The target is peptidylprolyl isomerase from Archaea.

Target sequence: MPMRIPGRYAHARHILVGSKSEAQAILNEITNARKPLRMFKKMARDYSKCPTAEKKGDLGEFHERQMDPAFSRQVWAQELESCDCFIKTRFGFHLIWVHSRDD

Starting nanobody (VHH), numbered sequentially along the chain: EVQLVESGGGLVQPGGSLRLSCAASGFTLEYSESSWVRQAPGKGLEWIGRIDSGGSTDYNPSLKSLVTISRDNSKNTLYLQMNSLRAEDTATYYCATFDPDPGGFTSTLYWGQGTTVTVSS

Folding the sequences together gives this model.
């Protein structure tokens, strides 16, 4: 039986890039697309520096404490099923798409 | 091979104290976020607290006055100090760790096998 640390969980995707200009360019593509999630997945596969690029940015389900604090704060703050900003962490710049989360 | 091995469980009288250890091998605890979790017989998992890579701790409010989590980086070992033990503290105690993957942004969850604490007269 799989054990899970108690707490809040989310399912999200992300795109990690090294510069603000790259993040902004990707954000523009997503927000201008007729199908933003499809574009998000394409941008993740094509441009993300994270190994999750192979899964179109899919992080799977993760615990609120599993990720960088700034990343987690954004995951629990932003609108579900959308992407209208990017954030900085010590790893670079992230665009985030949150599919679901515990509140 | 990554392993977390808890030890120090056993029988203790009500009101007593006990220190549990969690020895890590195959990775470095200093850079991970570690937690203690317990499961009383027939019950679900209960989070006890955590210690992050910088040494900051956070505890379940209902247990905060009774427990202390610490880490000895030179021994790659996590500790749980428990005081004023009661019968309801009887449980299997687990350590769990989020260890950073290569690249550092994502992490992998590892669990120990557990150590059993019985609080009884």
């Amino acid at each position: 039986m799989p054990m899970r640390i108690p707490g809040r969980y989310a399912h999200a995707r992300h795109i990690l890039v090294g510069s603000k200009s790259e993040a902004q360019a990707i954000l523009n593509e997503i927000t201008n697309a007729r199908k933003p999630l499809r574009m998000f997945k394409k941008m993740a596969r094509d441009y993300s520096k994270c190994p999750t690029a192979e899964k179109k940015g899919d992080l799977g389900e993760f615990h609120e404490r599993q990720m960088d604090p700034a990343f987690s704060r954004q995951v629990w703050a932003q609108e579900l099923e959308s992407c209208d900003c990017f954030i900085k962490t010590r790893f670079g710049f992230h665009l985030i798409w949150v599919h679901s989360r515990d509140d | 091979e990554v392993q977390l091995v808890e030890s120090g469980g056993g029988l203790v009288q009500p009101g007593g104290s006990l220190r549990l250890s969690c020895a890590a091998s195959g990775f470095t605890l200093e850079y991970s976020e570690s937690s203690w979790v317990r499961q009383a017989p027939g019950k679900g998992l209960e989070w006890i607290g955590r210690i992050d890579s910088g040494g900051s701790t956070d505890y379940n409010p209902s247990l905060k006055s009774l427990v202390t989590i610490s880490r000895d980086n030179s021994k790659n070992t996590l500790y749980l100090q428990m005081n004023s033990l009661r019968a309801e503290d009887t449980a299997t105690y687990y350590c769990a760790t989020f260890d950073p993957d290569p690249g550092g942004f994502t992490s992998t969850l590892y669990w120990g096998q557990g150590t059993t604490v019985t609080v009884s007269s």

All structures and binding effects here are computed estimates, and none has been tested experimentally.

## Variant 1: Ser107Tyr

With Ser107Tyr, the binder is predicted to bind less tightly than the starting design, which remains the incumbent. Ser107, in CDR3, makes hydrogen bonds with the target's Gln66 that involve the backbone of each residue. Tyrosine trades these for packing against target Gln66 and Met67, apparently a poor exchange.

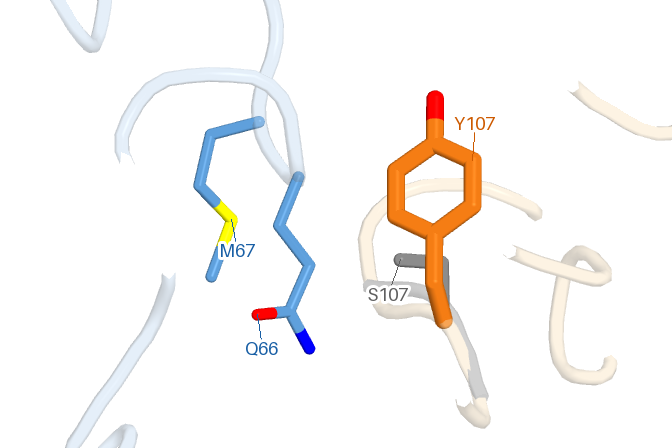
Ser107Tyr, with the old side chain in gray, the new one in orange, and target Gln66 and Met67 in blue. Throughout, dashed lines are the polar contacts of just the one model drawn; the text follows the consensus of the predictions, so the two can differ.

## Variant 2: Arg50Asp + Gly104Leu

The binder bearing Arg50Asp + Gly104Leu is modeled to engage the target far less tightly than the incumbent does. In CDR2, Asp50 replaces a like-charge pairing with a salt bridge to target Arg65, while position 104 in CDR3 still only grazes target Phe91. Other contacts form, but binder Ser107 loses its hydrogen bond to the target's Gln66 backbone. These changes do not readily explain so large a drop.

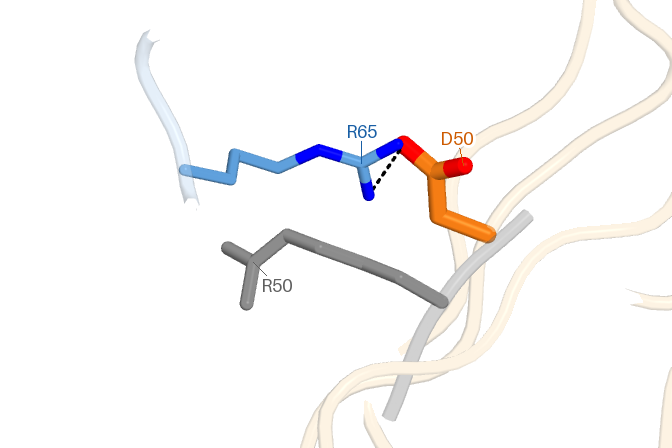
Arg50Asp beside target Arg65.

## Variant 3: Glu33Asp + Leu109Asn

With Glu33Asp + Leu109Asn, this binder is expected to grip the target much worse, and no reliable complex emerges. In the incumbent, Glu33 in CDR1 lies against target Arg65, and Leu109 in CDR3 against target Ile5. Either shortening the acid or putting a polar amide beside isoleucine could be responsible.

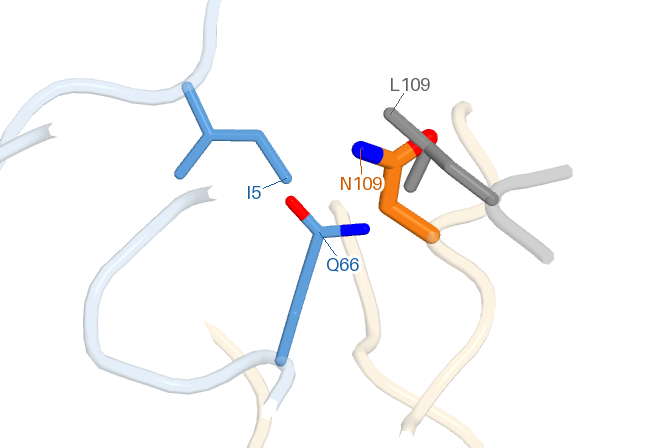
Leu109Asn with target Ile5 and Gln66.

## Variant 4: Phe98His

Here's the takeaway for Phe98His: predicted binding deteriorates sharply. Phe98 in CDR3 rests on target Ile5, His63 and Gln66, linking the N-terminal loop to the stretch around Arg65. With the smaller, more polar histidine, the binder cannot be placed with confidence. Since nothing else changes, this suggests that the site depends on the hydrophobic packing of the phenyl ring.

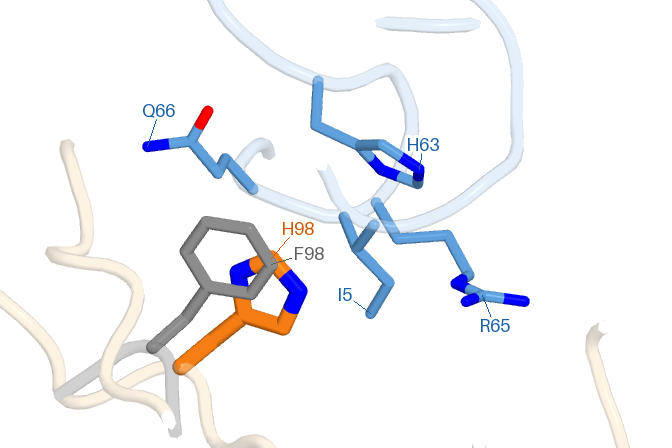
Phe98His among target Ile5, His63, Arg65 and Gln66.

## Variant 5: Arg50Tyr + Asp99Gly

Against the target, the Arg50Tyr + Asp99Gly variant is predicted to perform better than the incumbent, and both substitutions carry forward. Tyr50 still touches target Arg65 but no longer presents a positive charge to it. It also packs against target Ile5 and His63, and hydrogen bonds to His63 and the Pro6 backbone. Binder Phe98 now reaches Arg65 too.

Position 99 in CDR3 has no lasting target contact before or after. The visible gains center on position 50, but glycine could contribute through loop shape, so the credit stays with the pair.

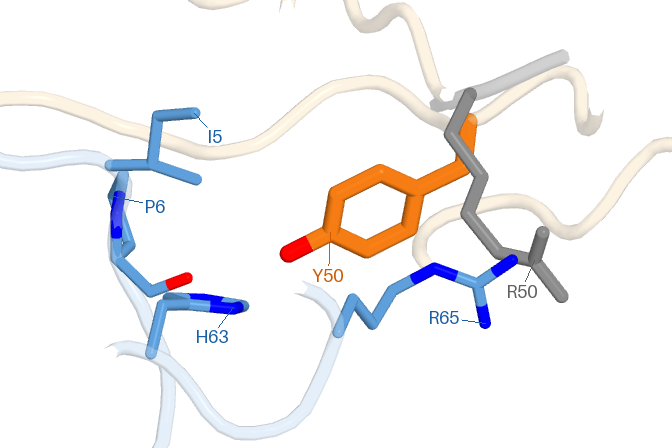
Arg50Tyr with target Ile5, Pro6, His63 and Arg65.

## Variant 6: Tyr50Arg + Ser107Lys

Consider Tyr50Arg + Ser107Lys, which greatly worsens predicted binding. Arg50 gives up the ring's contacts with target Ile5, Pro6 and His63 and puts positive charge back beside Arg65. Lys107 lies against target Gln66 and keeps the hydrogen bond made by its own backbone, but loses the one to the Gln66 backbone. Both substitutions plausibly cost something.

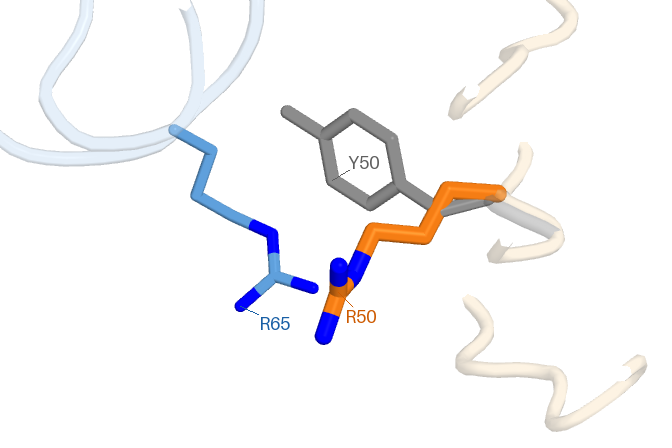
Tyr50Arg near target Arg65, with the old binder laid onto the new pose.

## Variant 7: Tyr50Arg + Ser107Gly

With Tyr50Arg + Ser107Gly, the modeled binder appears to bind far less tightly. Its placement is too uncertain for new contacts to be read. The likely costs are the loss of the Tyr50 ring and of the Ser107 hydroxyl beside target Gln66, and glycine may also loosen CDR3.

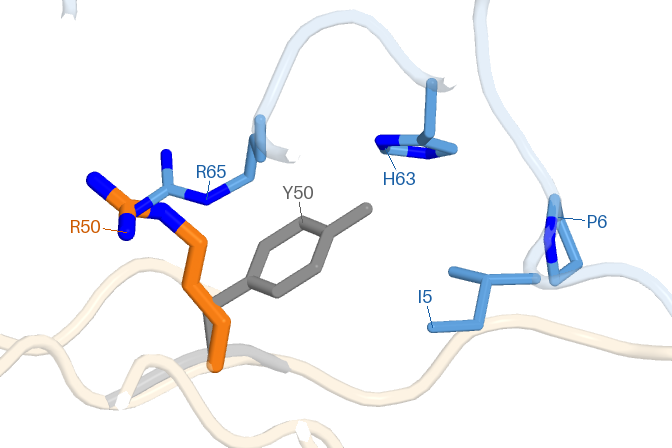
Tyr50Arg laid onto the earlier design's pose, with target Ile5, Pro6, His63 and Arg65.

## Variant 8: Tyr50Arg + Thr106Arg

The binder bearing Tyr50Arg + Thr106Arg is predicted to engage the target much less tightly than the incumbent does. Thr106 in CDR3 only brushes target Cys50, Thr52 and Leu59, whereas Arg106 hydrogen bonds to the target backbone at Leu59 and Glu61 and lies against Met67. These gains seem unable to offset swapping the binder's Tyr50 for a like charge next to target Arg65, and Arg106 may have costs of its own.

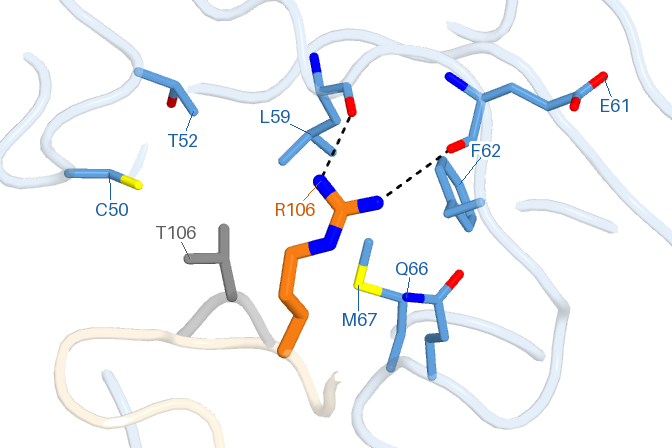
Thr106Arg with nearby target residues, including Leu59, Glu61 and Met67.

## Variant 9: Tyr50Gln + Phe105Asp

With Tyr50Gln + Phe105Asp, the computed grip on the target is far worse, with no dependable binding pose. Phe105 in CDR3 normally sits among target His14, Met67, Phe71, Phe91 and His94. Burying a carboxylate in this largely aromatic pocket would probably be expensive, because it must shed its water. The binder also loses its ring at position 50.

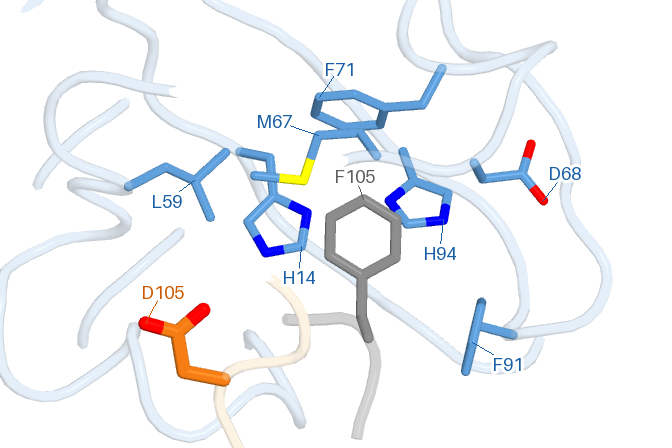
Phe105Asp laid onto the earlier design's pose, with target residues including His14, Met67, Phe71, Phe91 and His94.

## Variant 10: Tyr50Phe

The takeaway for Tyr50Phe is that predicted binding improves, so Phe50 joins Gly99 in the new incumbent. The ring keeps its packing against target Ile5, His63 and Arg65, while the hydrogen bonds to His63 and the Pro6 backbone disappear with the hydroxyl. The ring therefore looks like the useful part. A partly buried hydroxyl can cost more to desolvate than its hydrogen bonds return.

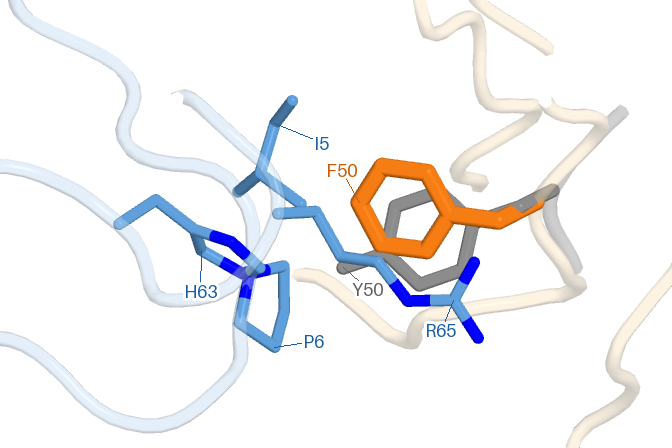
Tyr50Phe with target Ile5, Pro6, His63 and Arg65.

## Variant 11: Ser35Thr + Phe105Asn

Against the target, the Ser35Thr + Phe105Asn variant is expected to perform far worse than the incumbent, and it yields no trustworthy complex. Ser35 in CDR1 has only glancing contact with target Ile5, while binder Phe105 fills the aromatic pocket. A small amide in that pocket is the likelier problem, although threonine's extra methyl cannot be ruled out.

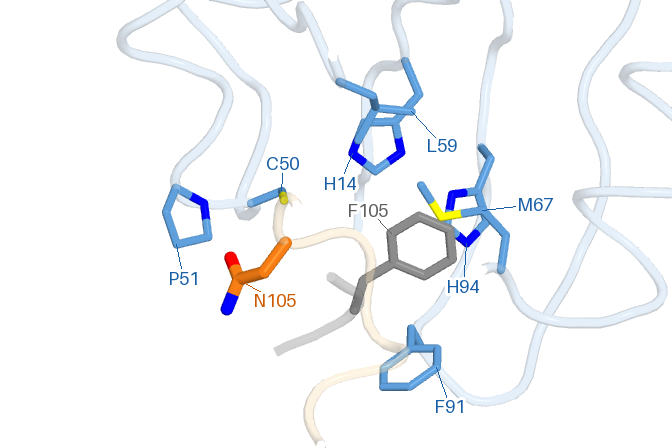
Phe105Asn laid onto the earlier design's pose, with target residues including His14, Met67, Phe91 and His94.

## Variant 12: Glu33Trp + Gly104Ile

Consider Glu33Trp + Gly104Ile, which worsens modeled binding by a wide margin. In the incumbent, Glu33 forms a salt bridge with target Arg65. Trp33 gives that up to spread over target Ile5, His63, Arg65 and Gln66, while binder Ile104 hardly reaches the target.

The binder shifts, pulling its Phe50 off target Ile5 and His63 and its Phe98 off Ile5. The bulky indole may be competing for a surface those rings already cover.

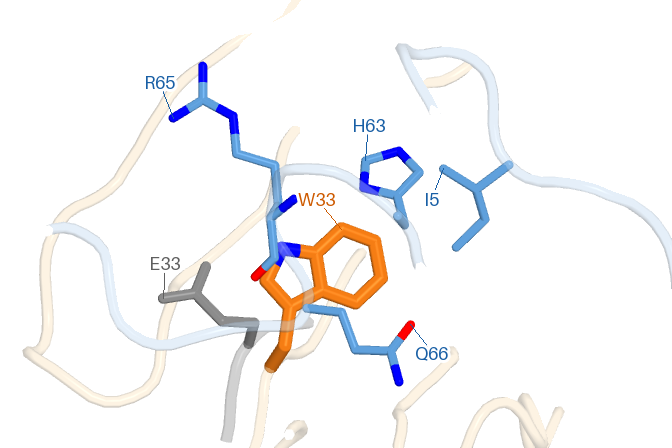
Glu33Trp with target Ile5, His63, Arg65 and Gln66.

## Variant 13: Phe50Gln

With Phe50Gln, the binder is predicted to bind less tightly. Gln50 touches and hydrogen bonds to target Arg65 but leaves Ile5 and His63, and binder Glu33 loses its salt bridge to Arg65. A polar contact seems an inadequate replacement for the ring's broad coverage.

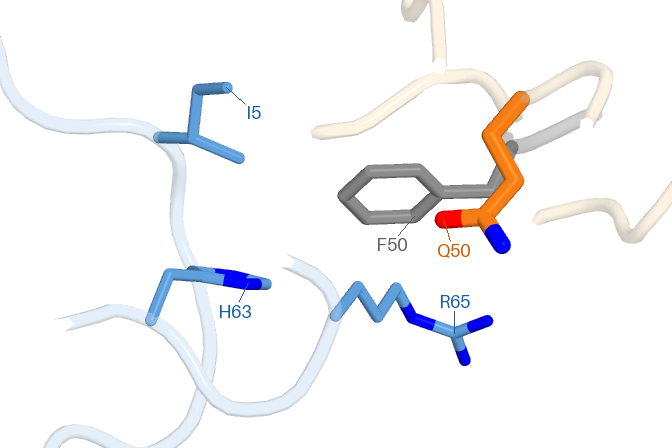
Phe50Gln beside target Ile5, His63 and Arg65.

## Variant 14: Phe50Ile

The binder bearing Phe50Ile is computed to engage the target far less tightly than the incumbent does. Ile50 keeps contact with target Arg65 alone, and binder Ala96 also comes away from target Ile5. Hydrophobicity by itself appears insufficient, since isoleucine fares worse than glutamine. A short, branched side chain probably cannot match the reach of a flat ring.

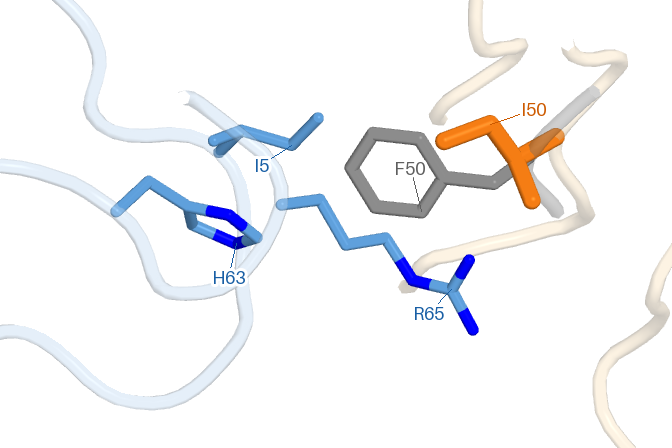
Phe50Ile beside target Ile5, His63 and Arg65.

## Variant 15: Glu33Arg + Gly104Tyr

With Glu33Arg + Gly104Tyr, this binder is predicted to grip the target much worse. Arg33 loses the salt bridge to target Arg65 and only skims the loop from there to Pro69. Binder Tyr104, despite its size, still just grazes target Phe91. Charge reversal is a plausible cause, though replacing glycine could also strain CDR3.

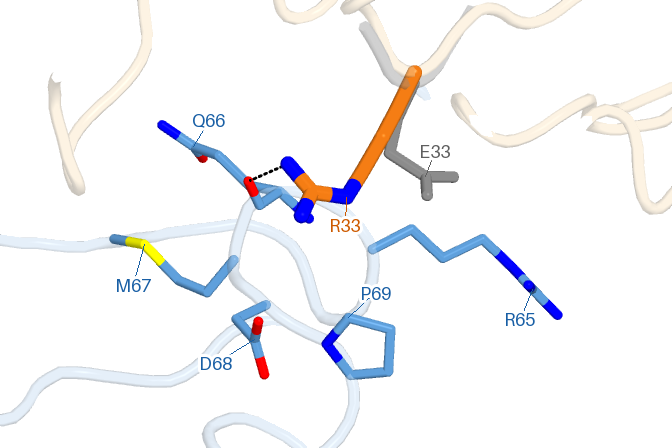
Glu33Arg along target residues Arg65 to Pro69.

## Variant 16: Thr106Arg + Ser107Arg

Here's the takeaway for Thr106Arg + Ser107Arg: computed binding deteriorates steeply. Arg106 again hydrogen bonds to the target backbone at Leu59 and Glu61, and it lies against Gln66 and Met67. Arg107 lacks the serine hydroxyl but packs against target Gln66 and bonds to it through its own backbone. The contacts do not explain the drop, though desolvating adjacent positive charges may play a part.

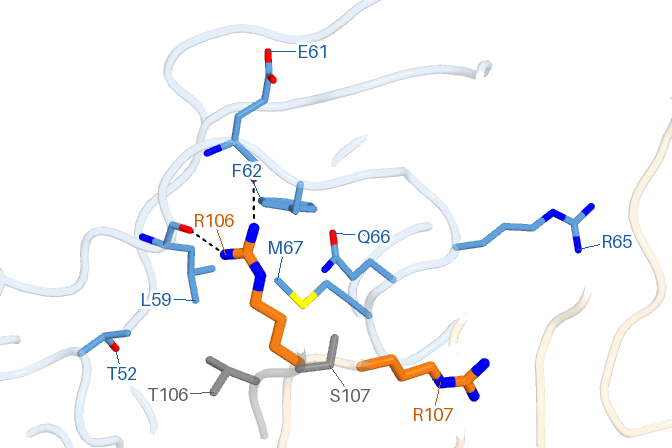
Thr106Arg + Ser107Arg with target residues including Leu59, Glu61, Gln66 and Met67.

## Variant 17: Asp58Leu + Leu109Ile

Against the target, the Asp58Leu + Leu109Ile variant is predicted to perform far worse than the incumbent, and its position is left uncertain. Leucine cannot make the salt bridge that Asp58 in CDR2 forms with target Arg65. Moving the branch point of binder residue 109 may also disturb its fit against target Ile5, and the two effects cannot be separated.

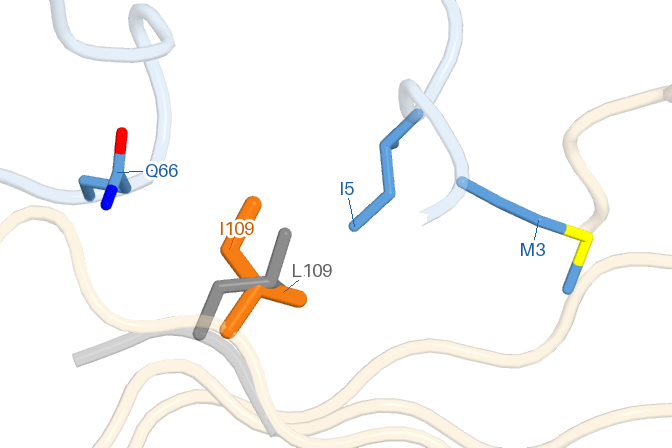
Leu109Ile with target Met3, Ile5 and Gln66.

## Variant 18: Phe105Glu + Leu109Arg

Consider Phe105Glu + Leu109Arg, which severely weakens predicted binding and leaves no credible pose. Both substitutions put charge where the incumbent uses hydrophobic packing, with Phe105 in the target's aromatic pocket and Leu109 on target Ile5. Either mismatch might be enough.

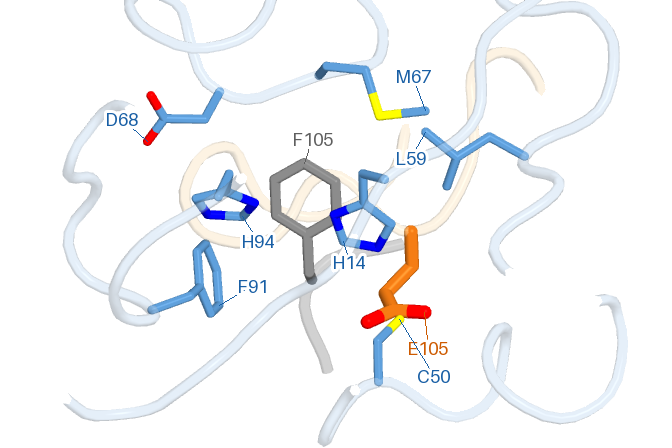
Phe105Glu laid onto the earlier design's pose, with target residues including His14, Met67, Phe91 and His94.

## Variant 19: Phe50Ala + Phe105Leu

With Phe50Ala + Phe105Leu, the binder is expected to bind far less tightly, and no well-defined complex results. Both side chains stay nonpolar but shrink. Alanine is presumably too short to span target Ile5, His63 and Arg65, and leucine may underfill the aromatic pocket. Whether Leu105 would be tolerated alone is unknown.

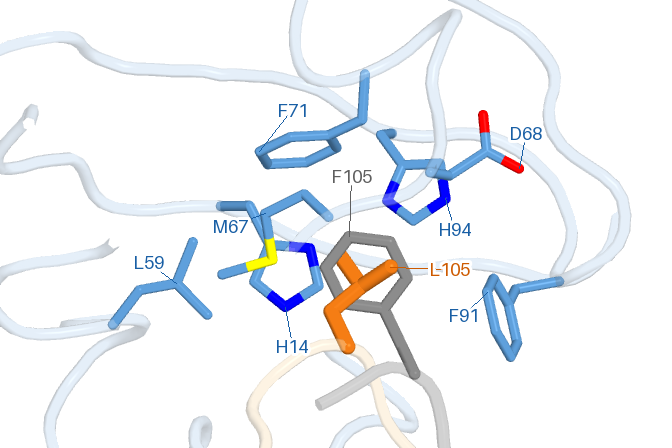
Phe105Leu with target residues including His14, Met67, Phe71, Phe91 and His94.

## The final design and what the target wants

The best design overall is variant 10, which carries Arg50Phe + Asp99Gly relative to the start. It is predicted to bind better than the starting nanobody, with a confidently modeled interface.

Final sequence: EVQLVESGGGLVQPGGSLRLSCAASGFTLEYSESSWVRQAPGKGLEWIGFIDSGGSTDYNPSLKSLVTISRDNSKNTLYLQMNSLRAEDTATYYCATFGPDPGGFTSTLYWGQGTTVTVSS

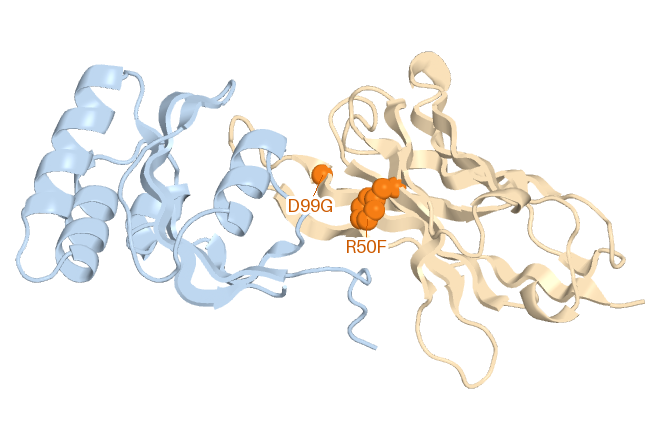
The whole final complex, with the target in pale blue, the binder in pale orange, and side chains that differ from the start as orange spheres.

The predictions favor phenylalanine at binder positions 50 and 98, covering target Ile5, His63 and Arg65, and single substitutions support both. They also favor keeping binder Phe105 in the pocket lined by target His14, Met67, Phe71, Phe91 and His94, although every replacement there comes with a second substitution.

Around these rings, the favored binder has acidic Glu33 and Asp58 paired with target Arg65, and a small Ser107 hydrogen bonded to target Gln66. The target's Met3 to Pro6 stretch is covered by nonpolar and aromatic binder residues: Ala96 and Leu109 in CDR3, plus the unvaried framework residues Val37, Leu45, Trp47, Tyr94 and Trp111. Binder Gly99 is retained, but its own contribution is unresolved.

The models argue against positive charge near target Arg65, polar or smaller replacements for the phenyl rings, and added bulk at binder position 107. Larger residues at binder positions 33, 104 and 106 also fare poorly, though only tested in pairs. Extra hydrogen bonds or salt bridges do not by themselves raise predicted affinity here, so preserve the aromatic packing first.